Q: The target is a DUF4258 domain-containing protein from Fibrobacter, possibly just one domain of it: MNIKISEHAAKKMAERNIPEDVVRRAFDAEDWESYDVSEVDETAIIVTKTINEKKWRFVFNWETETLITCYPRR

The starting minibinder is: DEDEPPFRPAEEDEGNPALMGAIRLFNRTWRAIRRGRISREEARANMRTIARTIRDNRDSPTAEGLMEALYRLILLYRRRFLLQ

A: All structures and binding effects here are computed, not measured.

Q: The first mutant makes Met47→Leu and Arg55→Asp in the binder's helix 2, where the old residues touch target Trp62 and Glu39, respectively. What happens?

A: Predicted binding is much weaker, so the starting design remains the current lead. Leu47 still touches Trp62, but Asp55 puts a negative charge beside Glu39, and repulsion is a likely cause.

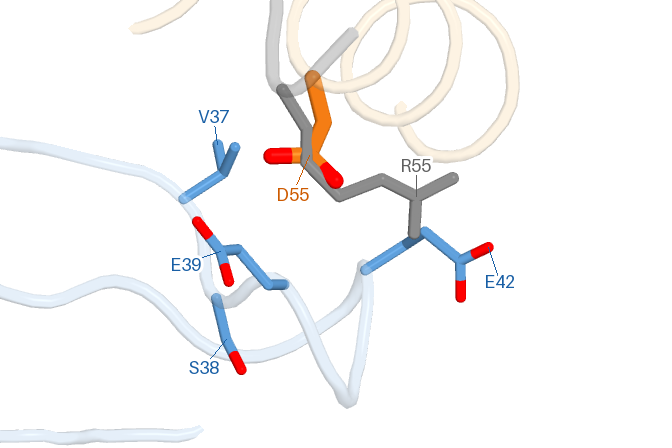
Arg55→Asp near target Val37, Ser38, Glu39 and Glu42, with the old side chain gray, the new one orange and target residues blue. Throughout, dashed lines are the polar contacts of just the one model drawn; a bond that most other predictions lack is treated as absent in the text.

Q: What about Met67→Ala in helix 3? The methionine rests against target Tyr35 and Asp36.

A: Computed binding goes up, making this the current lead. Alanine keeps both contacts, while binder Ala51 and Tyr71 reach target Glu42 and Val47, respectively. A smaller side chain may let the helices settle more snugly.

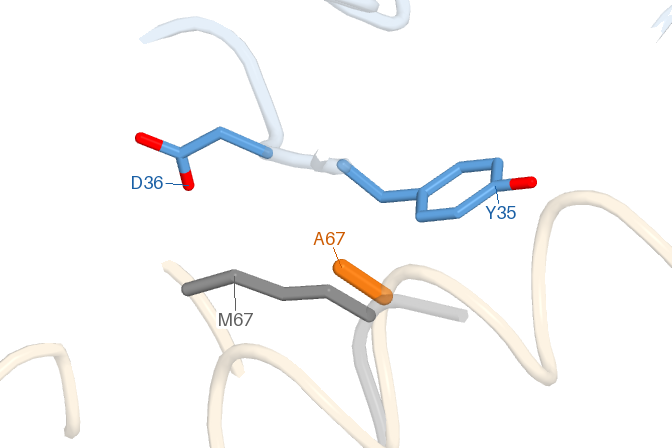
Met67→Ala with target Tyr35 and Asp36.

Q: Take Arg58→Met with Arg78→Tyr. Arg58, in a loop, forms salt bridges with target Asp36 and Glu39 and hydrogen-bonds to Val37's backbone. Arg78, in helix 3, touches target Met1 and pairs with Glu65.

A: This is a far poorer predicted binder. Met58 finds no lasting contact, while Tyr78 meets target Met1, Trp32 and Phe60 and hydrogen-bonds to Phe27's backbone. Those gains may not repay the lost charge pairs, though the two replacements cannot be judged separately.

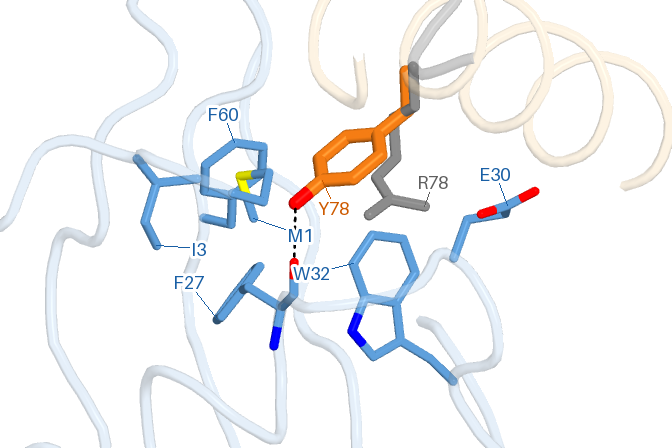
Arg78→Tyr near target Met1, Phe27, Trp32 and Phe60, with the old binder laid onto the new pose.

Q: And Arg44→Ser with Asp59→Gly? Arg44, in helix 2, leans on target Glu63; Asp59, in a loop, has no steady partner.

A: Predicted binding is stronger, and both are carried forward. Ser44 touches target Trp62 and hydrogen-bonds to Glu63, whose backbone now bonds to binder Arg40. A short polar side chain may fit better here, though Gly59 could contribute without touching the target.

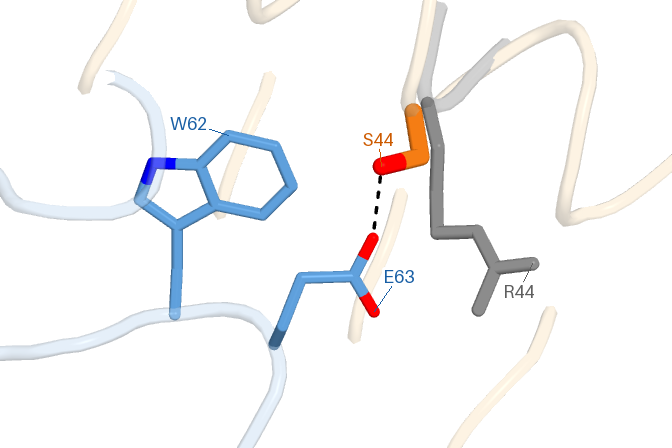
Arg44→Ser with target Trp62 and Glu63.

Q: How do Arg52→Lys, Arg58→His, Leu75→Asn and Arg78→Trp fare? The arginines pair with target Glu42, Asp36/Glu39 and Glu65, respectively, and Leu75 lies against target Glu30.

A: Computed binding goes down. Asn75 hydrogen-bonds to Glu30, and Trp78 spreads over target Met1, Ile3, Phe60, Trp62 and Glu65. But the salt bridges at 52, 58 and 78 disappear, which may outweigh the added packing.

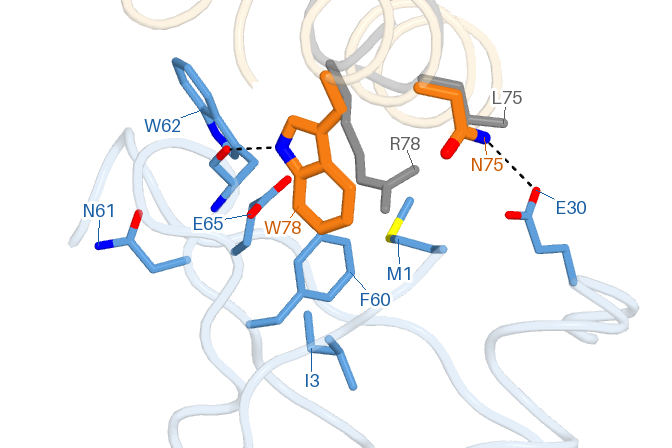
Arg78→Trp and Leu75→Asn near target Met1, Glu30, Phe60, Trp62 and Glu65.

Q: Consider Gly15→Asp, Ser44→Ala, Met47→Lys and Tyr71→Phe. Gly15 has no steady contact, Ser44 bonds to target Glu63, and Met47 touches target Trp62. Tyr71, in helix 3, nestles among target Trp32, Tyr35, Ile45 and Val47, hydrogen-bonding to Trp32.

A: Predicted binding is much weaker, and no reliable pose emerges. Removing the hydroxyls at 44 and 71 or adding charge at 47 could each hurt, but none is isolated.

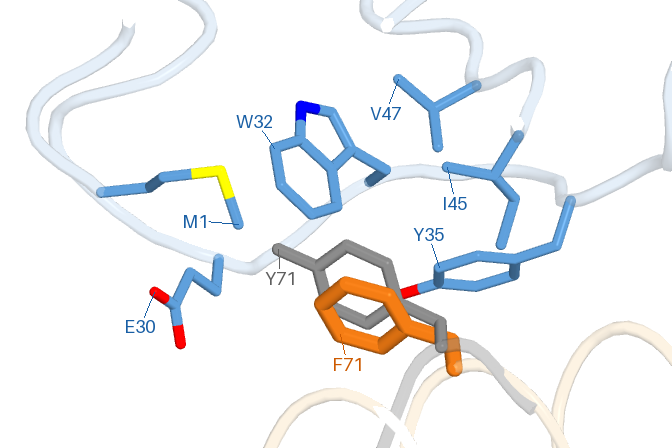
Tyr71→Phe near target Glu30, Trp32, Tyr35, Ile45 and Val47.

Q: What does Pro6→Asn do, in a binder loop with no steady target contact?

A: Computed binding hardly moves, and the current lead stays. Asn6 makes no lasting contact either, which probably explains it.

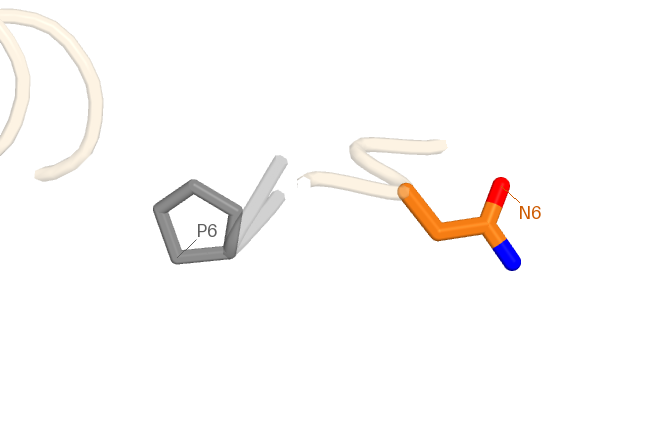
Pro6→Asn, with the old binder laid onto the new pose and no target residue close enough to draw.

Q: What of Arg48→Gly with Arg58→Glu? Arg48, in helix 2, covers target Glu42, Thr43 and Trp62 and pairs with Glu63. Arg58 pairs with target Asp36 and Glu39.

A: The mutant is a much poorer predicted binder. Gly48 only grazes Glu42 and Trp62, and Glu58 sits near the like-charged Glu39. Lost packing, lost salt bridges and repulsion may all contribute, and glycine can also loosen a helix.

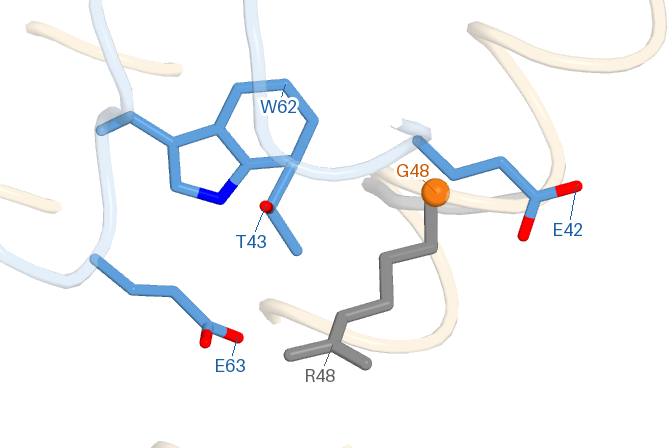
Arg48→Gly with target Glu42, Thr43, Trp62 and Glu63.

Q: And Arg80→His? This helix 3 arginine has no steady partner on the target.

A: Predicted binding is essentially unchanged, so Arg80 stays. His80 also lacks a partner, and the contact shifts elsewhere seem to matter little overall.

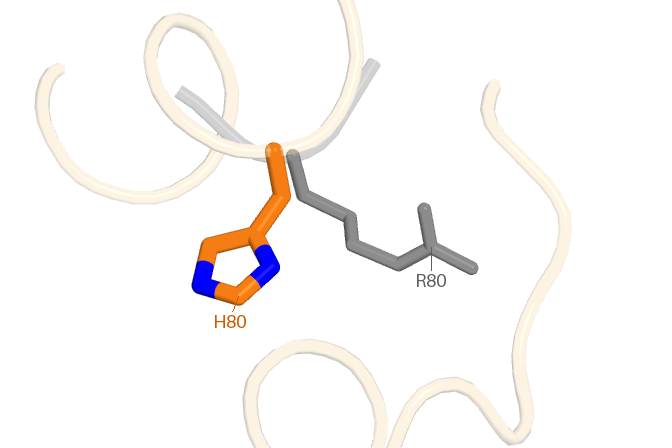
Arg80→His, with no target residue close enough to draw.

Q: Suppose Arg52→His, Arg58→Tyr, Glu68→Leu and Leu70→Val come together. Arg52 pairs with target Glu42, and Arg58 with Asp36 and Glu39. Glu68 touches target Tyr35, while Leu70 brushes Val37 and Ile45.

A: Computed binding goes down sharply. Without a dependable pose, contacts cannot explain the result or single out a replacement.

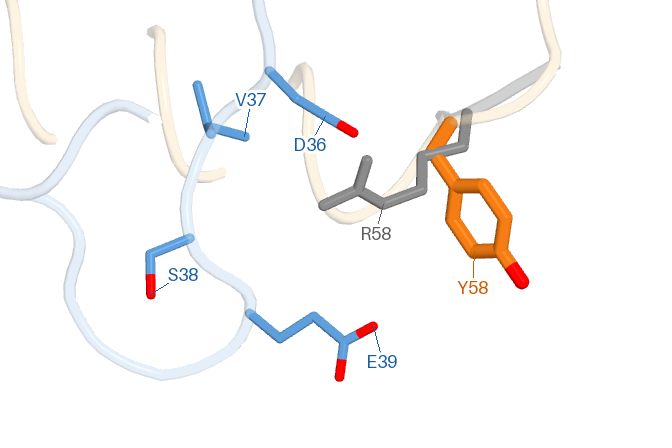
Arg58→Tyr near target Asp36, Val37, Ser38 and Glu39.

Q: How about Asn27→Tyr, Arg58→Tyr, Glu64→Arg and Ala69→Leu? Only Arg58 steadily engages the target, at Asp36, Val37 and Glu39. Asn27 is in helix 1, and Glu64 and Ala69 are in helix 3.

A: This is a better predicted binder, and all four enter the current lead. Tyr58 just skims Asp36 and the others make no steady contact, so contacts don't explain the gain. Arg64 might suit the acidic target at a distance. Arg58's salt bridges are evidently dispensable in this combination, so the earlier losses may owe more to the accompanying replacements.

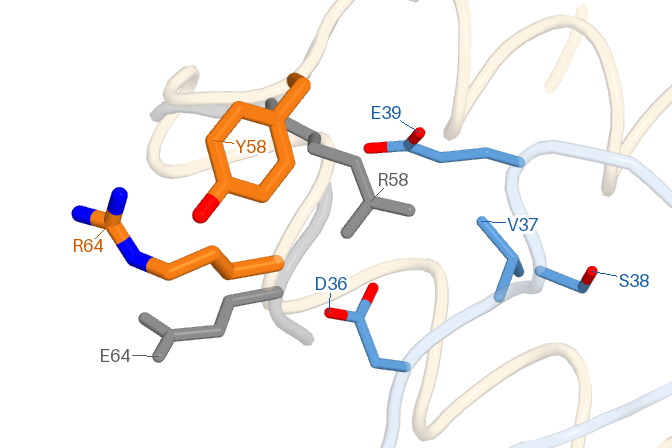
Arg58→Tyr and Glu64→Arg, with target Asp36, Val37, Ser38 and Glu39.

Q: What happens with Ala67→His, where the alanine sits against target Tyr35 and Asp36?

A: Predicted binding is far weaker. His67 touches target Val37 instead, binder Ile54 loses its contact with that valine, and binder Tyr71 loses its bond to target Glu30's backbone. The ring probably crowds a tight spot, consistent with alanine outdoing methionine.

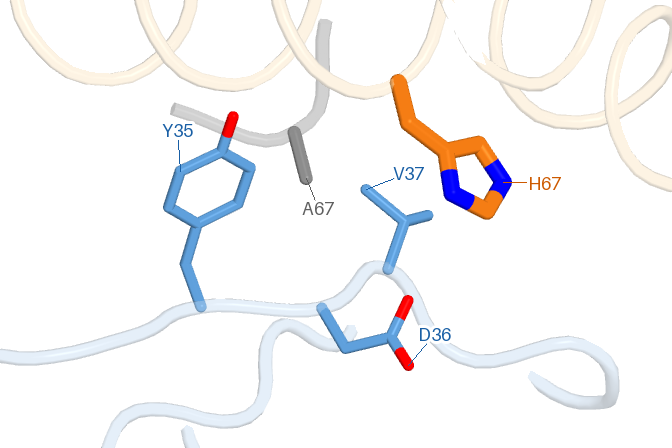
Ala67→His near target Tyr35, Asp36 and Val37.

Q: And Arg52→Gly with Arg78→Lys? These arginines form salt bridges with target Glu42 and Glu65, respectively, and Arg78 also touches target Met1.

A: Computed binding goes down a long way. Lys78 preserves the arginine's contacts, whereas Gly52 scarcely reaches Glu42. That points toward position 52, through a lost salt bridge or a less stable helix, without clearing the lysine.

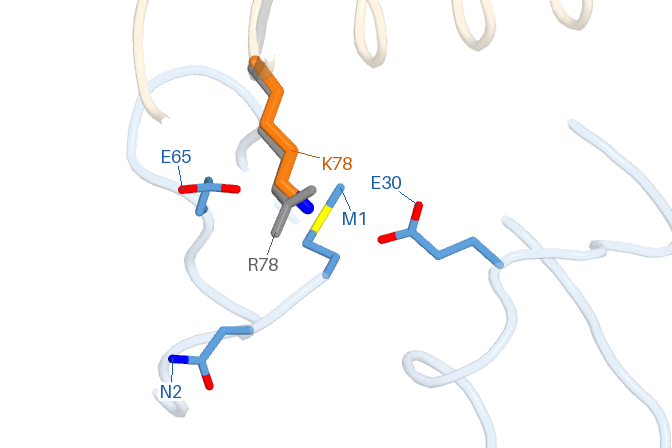
Arg78→Lys near target Met1, Asn2, Glu30 and Glu65.

Q: Take Arg52→Lys, Ala67→Ser, Glu68→Gln and Tyr71→Ile. Arg52 pairs with target Glu42, Ala67 touches target Tyr35 and Asp36, and Glu68 touches Tyr35. Tyr71 lies against target Tyr35 and Ile45 and hydrogen-bonds to Trp32 and Glu30's backbone.

A: The result is a far poorer predicted binder with no trustworthy pose. Tyr71→Ile is a plausible suspect, since it removes both ring and hydroxyl, but the other replacements may share responsibility.

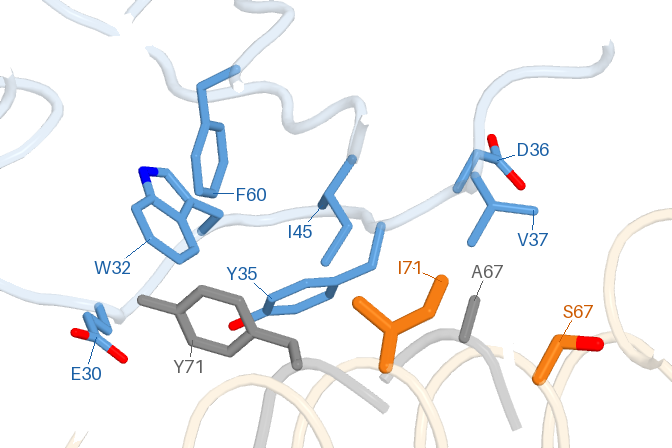
Tyr71→Ile and Ala67→Ser near target Glu30, Trp32, Tyr35, Asp36 and Ile45.

Q: What about Arg48→Leu, Ile54→Tyr, Arg55→Tyr and Arg78→Tyr? Arg48 and Arg78 pair with target Glu63 and Glu65, while Ile54 and Arg55 touch target Val37 and Glu39.

A: Predicted binding is much weaker. The binder adopts a different pose, in which none of the new residues holds a steady contact. Stripping so much positive charge probably undermines its fit to this acidic surface.

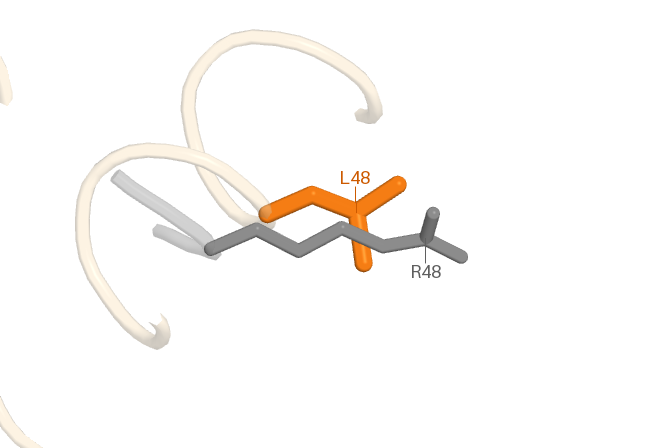
Arg48→Leu, with the old binder laid onto the new pose and no target residue close enough to draw.

Q: And Ile74→Phe with Leu82→Met, both in helix 3? Ile74 rests on target Ile45 and Trp62, and Leu82 on target Glu65.

A: Computed binding goes down steeply. Met82 keeps its contact and Phe74 additionally reaches target Met1 and Phe60, but binder Tyr71 loses its hold on target Glu30, and binder Arg52 packs less against target Glu42. The larger ring may wedge the surfaces apart, though it isn't tried alone.

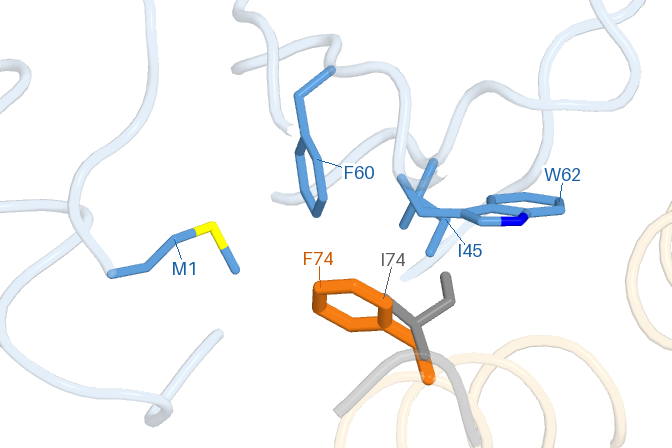
Ile74→Phe among target Met1, Ile45, Phe60 and Trp62.

Q: Which design is best overall?

A: The one carrying Asn27→Tyr, Arg44→Ser, Arg58→Tyr, Asp59→Gly, Glu64→Arg, Met67→Ala and Ala69→Leu. Its predicted binding is far stronger than the starting design's, and its interface is confidently modelled.

Its sequence is: DEDEPPFRPAEEDEGNPALMGAIRLFYRTWRAIRRGRISREEASANMRTIARTIRDNYGSPTARGLAELLYRLILLYRRRFLLQ

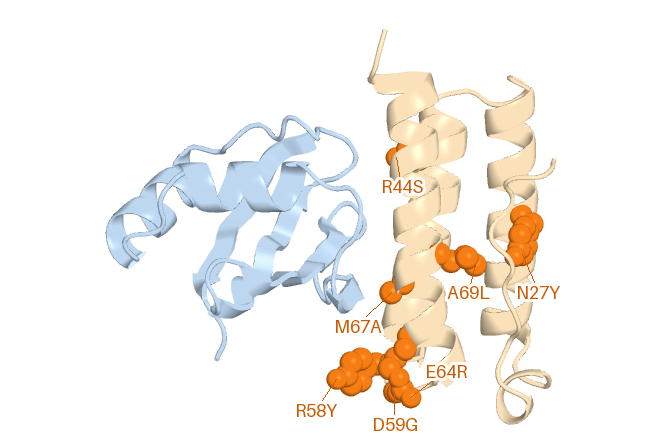
The whole final complex, with the target pale blue, the binder pale orange and side chains that differ from the start as orange spheres.

Q: What does this target want from a binder?

A: The predictions favor a closely fitting core on helices 2 and 3, flanked by positive charges. Binder Tyr71 supplies a ring and hydrogen bonds around target Glu30, Trp32, Tyr35 and Ile45. Binder Met47, Ile74 and Tyr77 provide hydrophobic packing on target Trp62, as Ile54 does on target Val37. Arginines at 48, 52 and 78 pair with target Glu63, Glu42 and Glu65, and Arg55 lies against target Glu39.

They also favor a small residue at 67, the clearest lesson because it is changed alone, and probably a short hydrogen-bonding one at 44. Position 58 can do without arginine, and positions 6 and 80 tolerate the replacements tried.

They disfavor bulk at 67 and, more tentatively since these changes come in groups, acids facing target Glu39, glycine in place of the helix 2 arginines, aromatics at 74 or 78, and giving up Tyr71.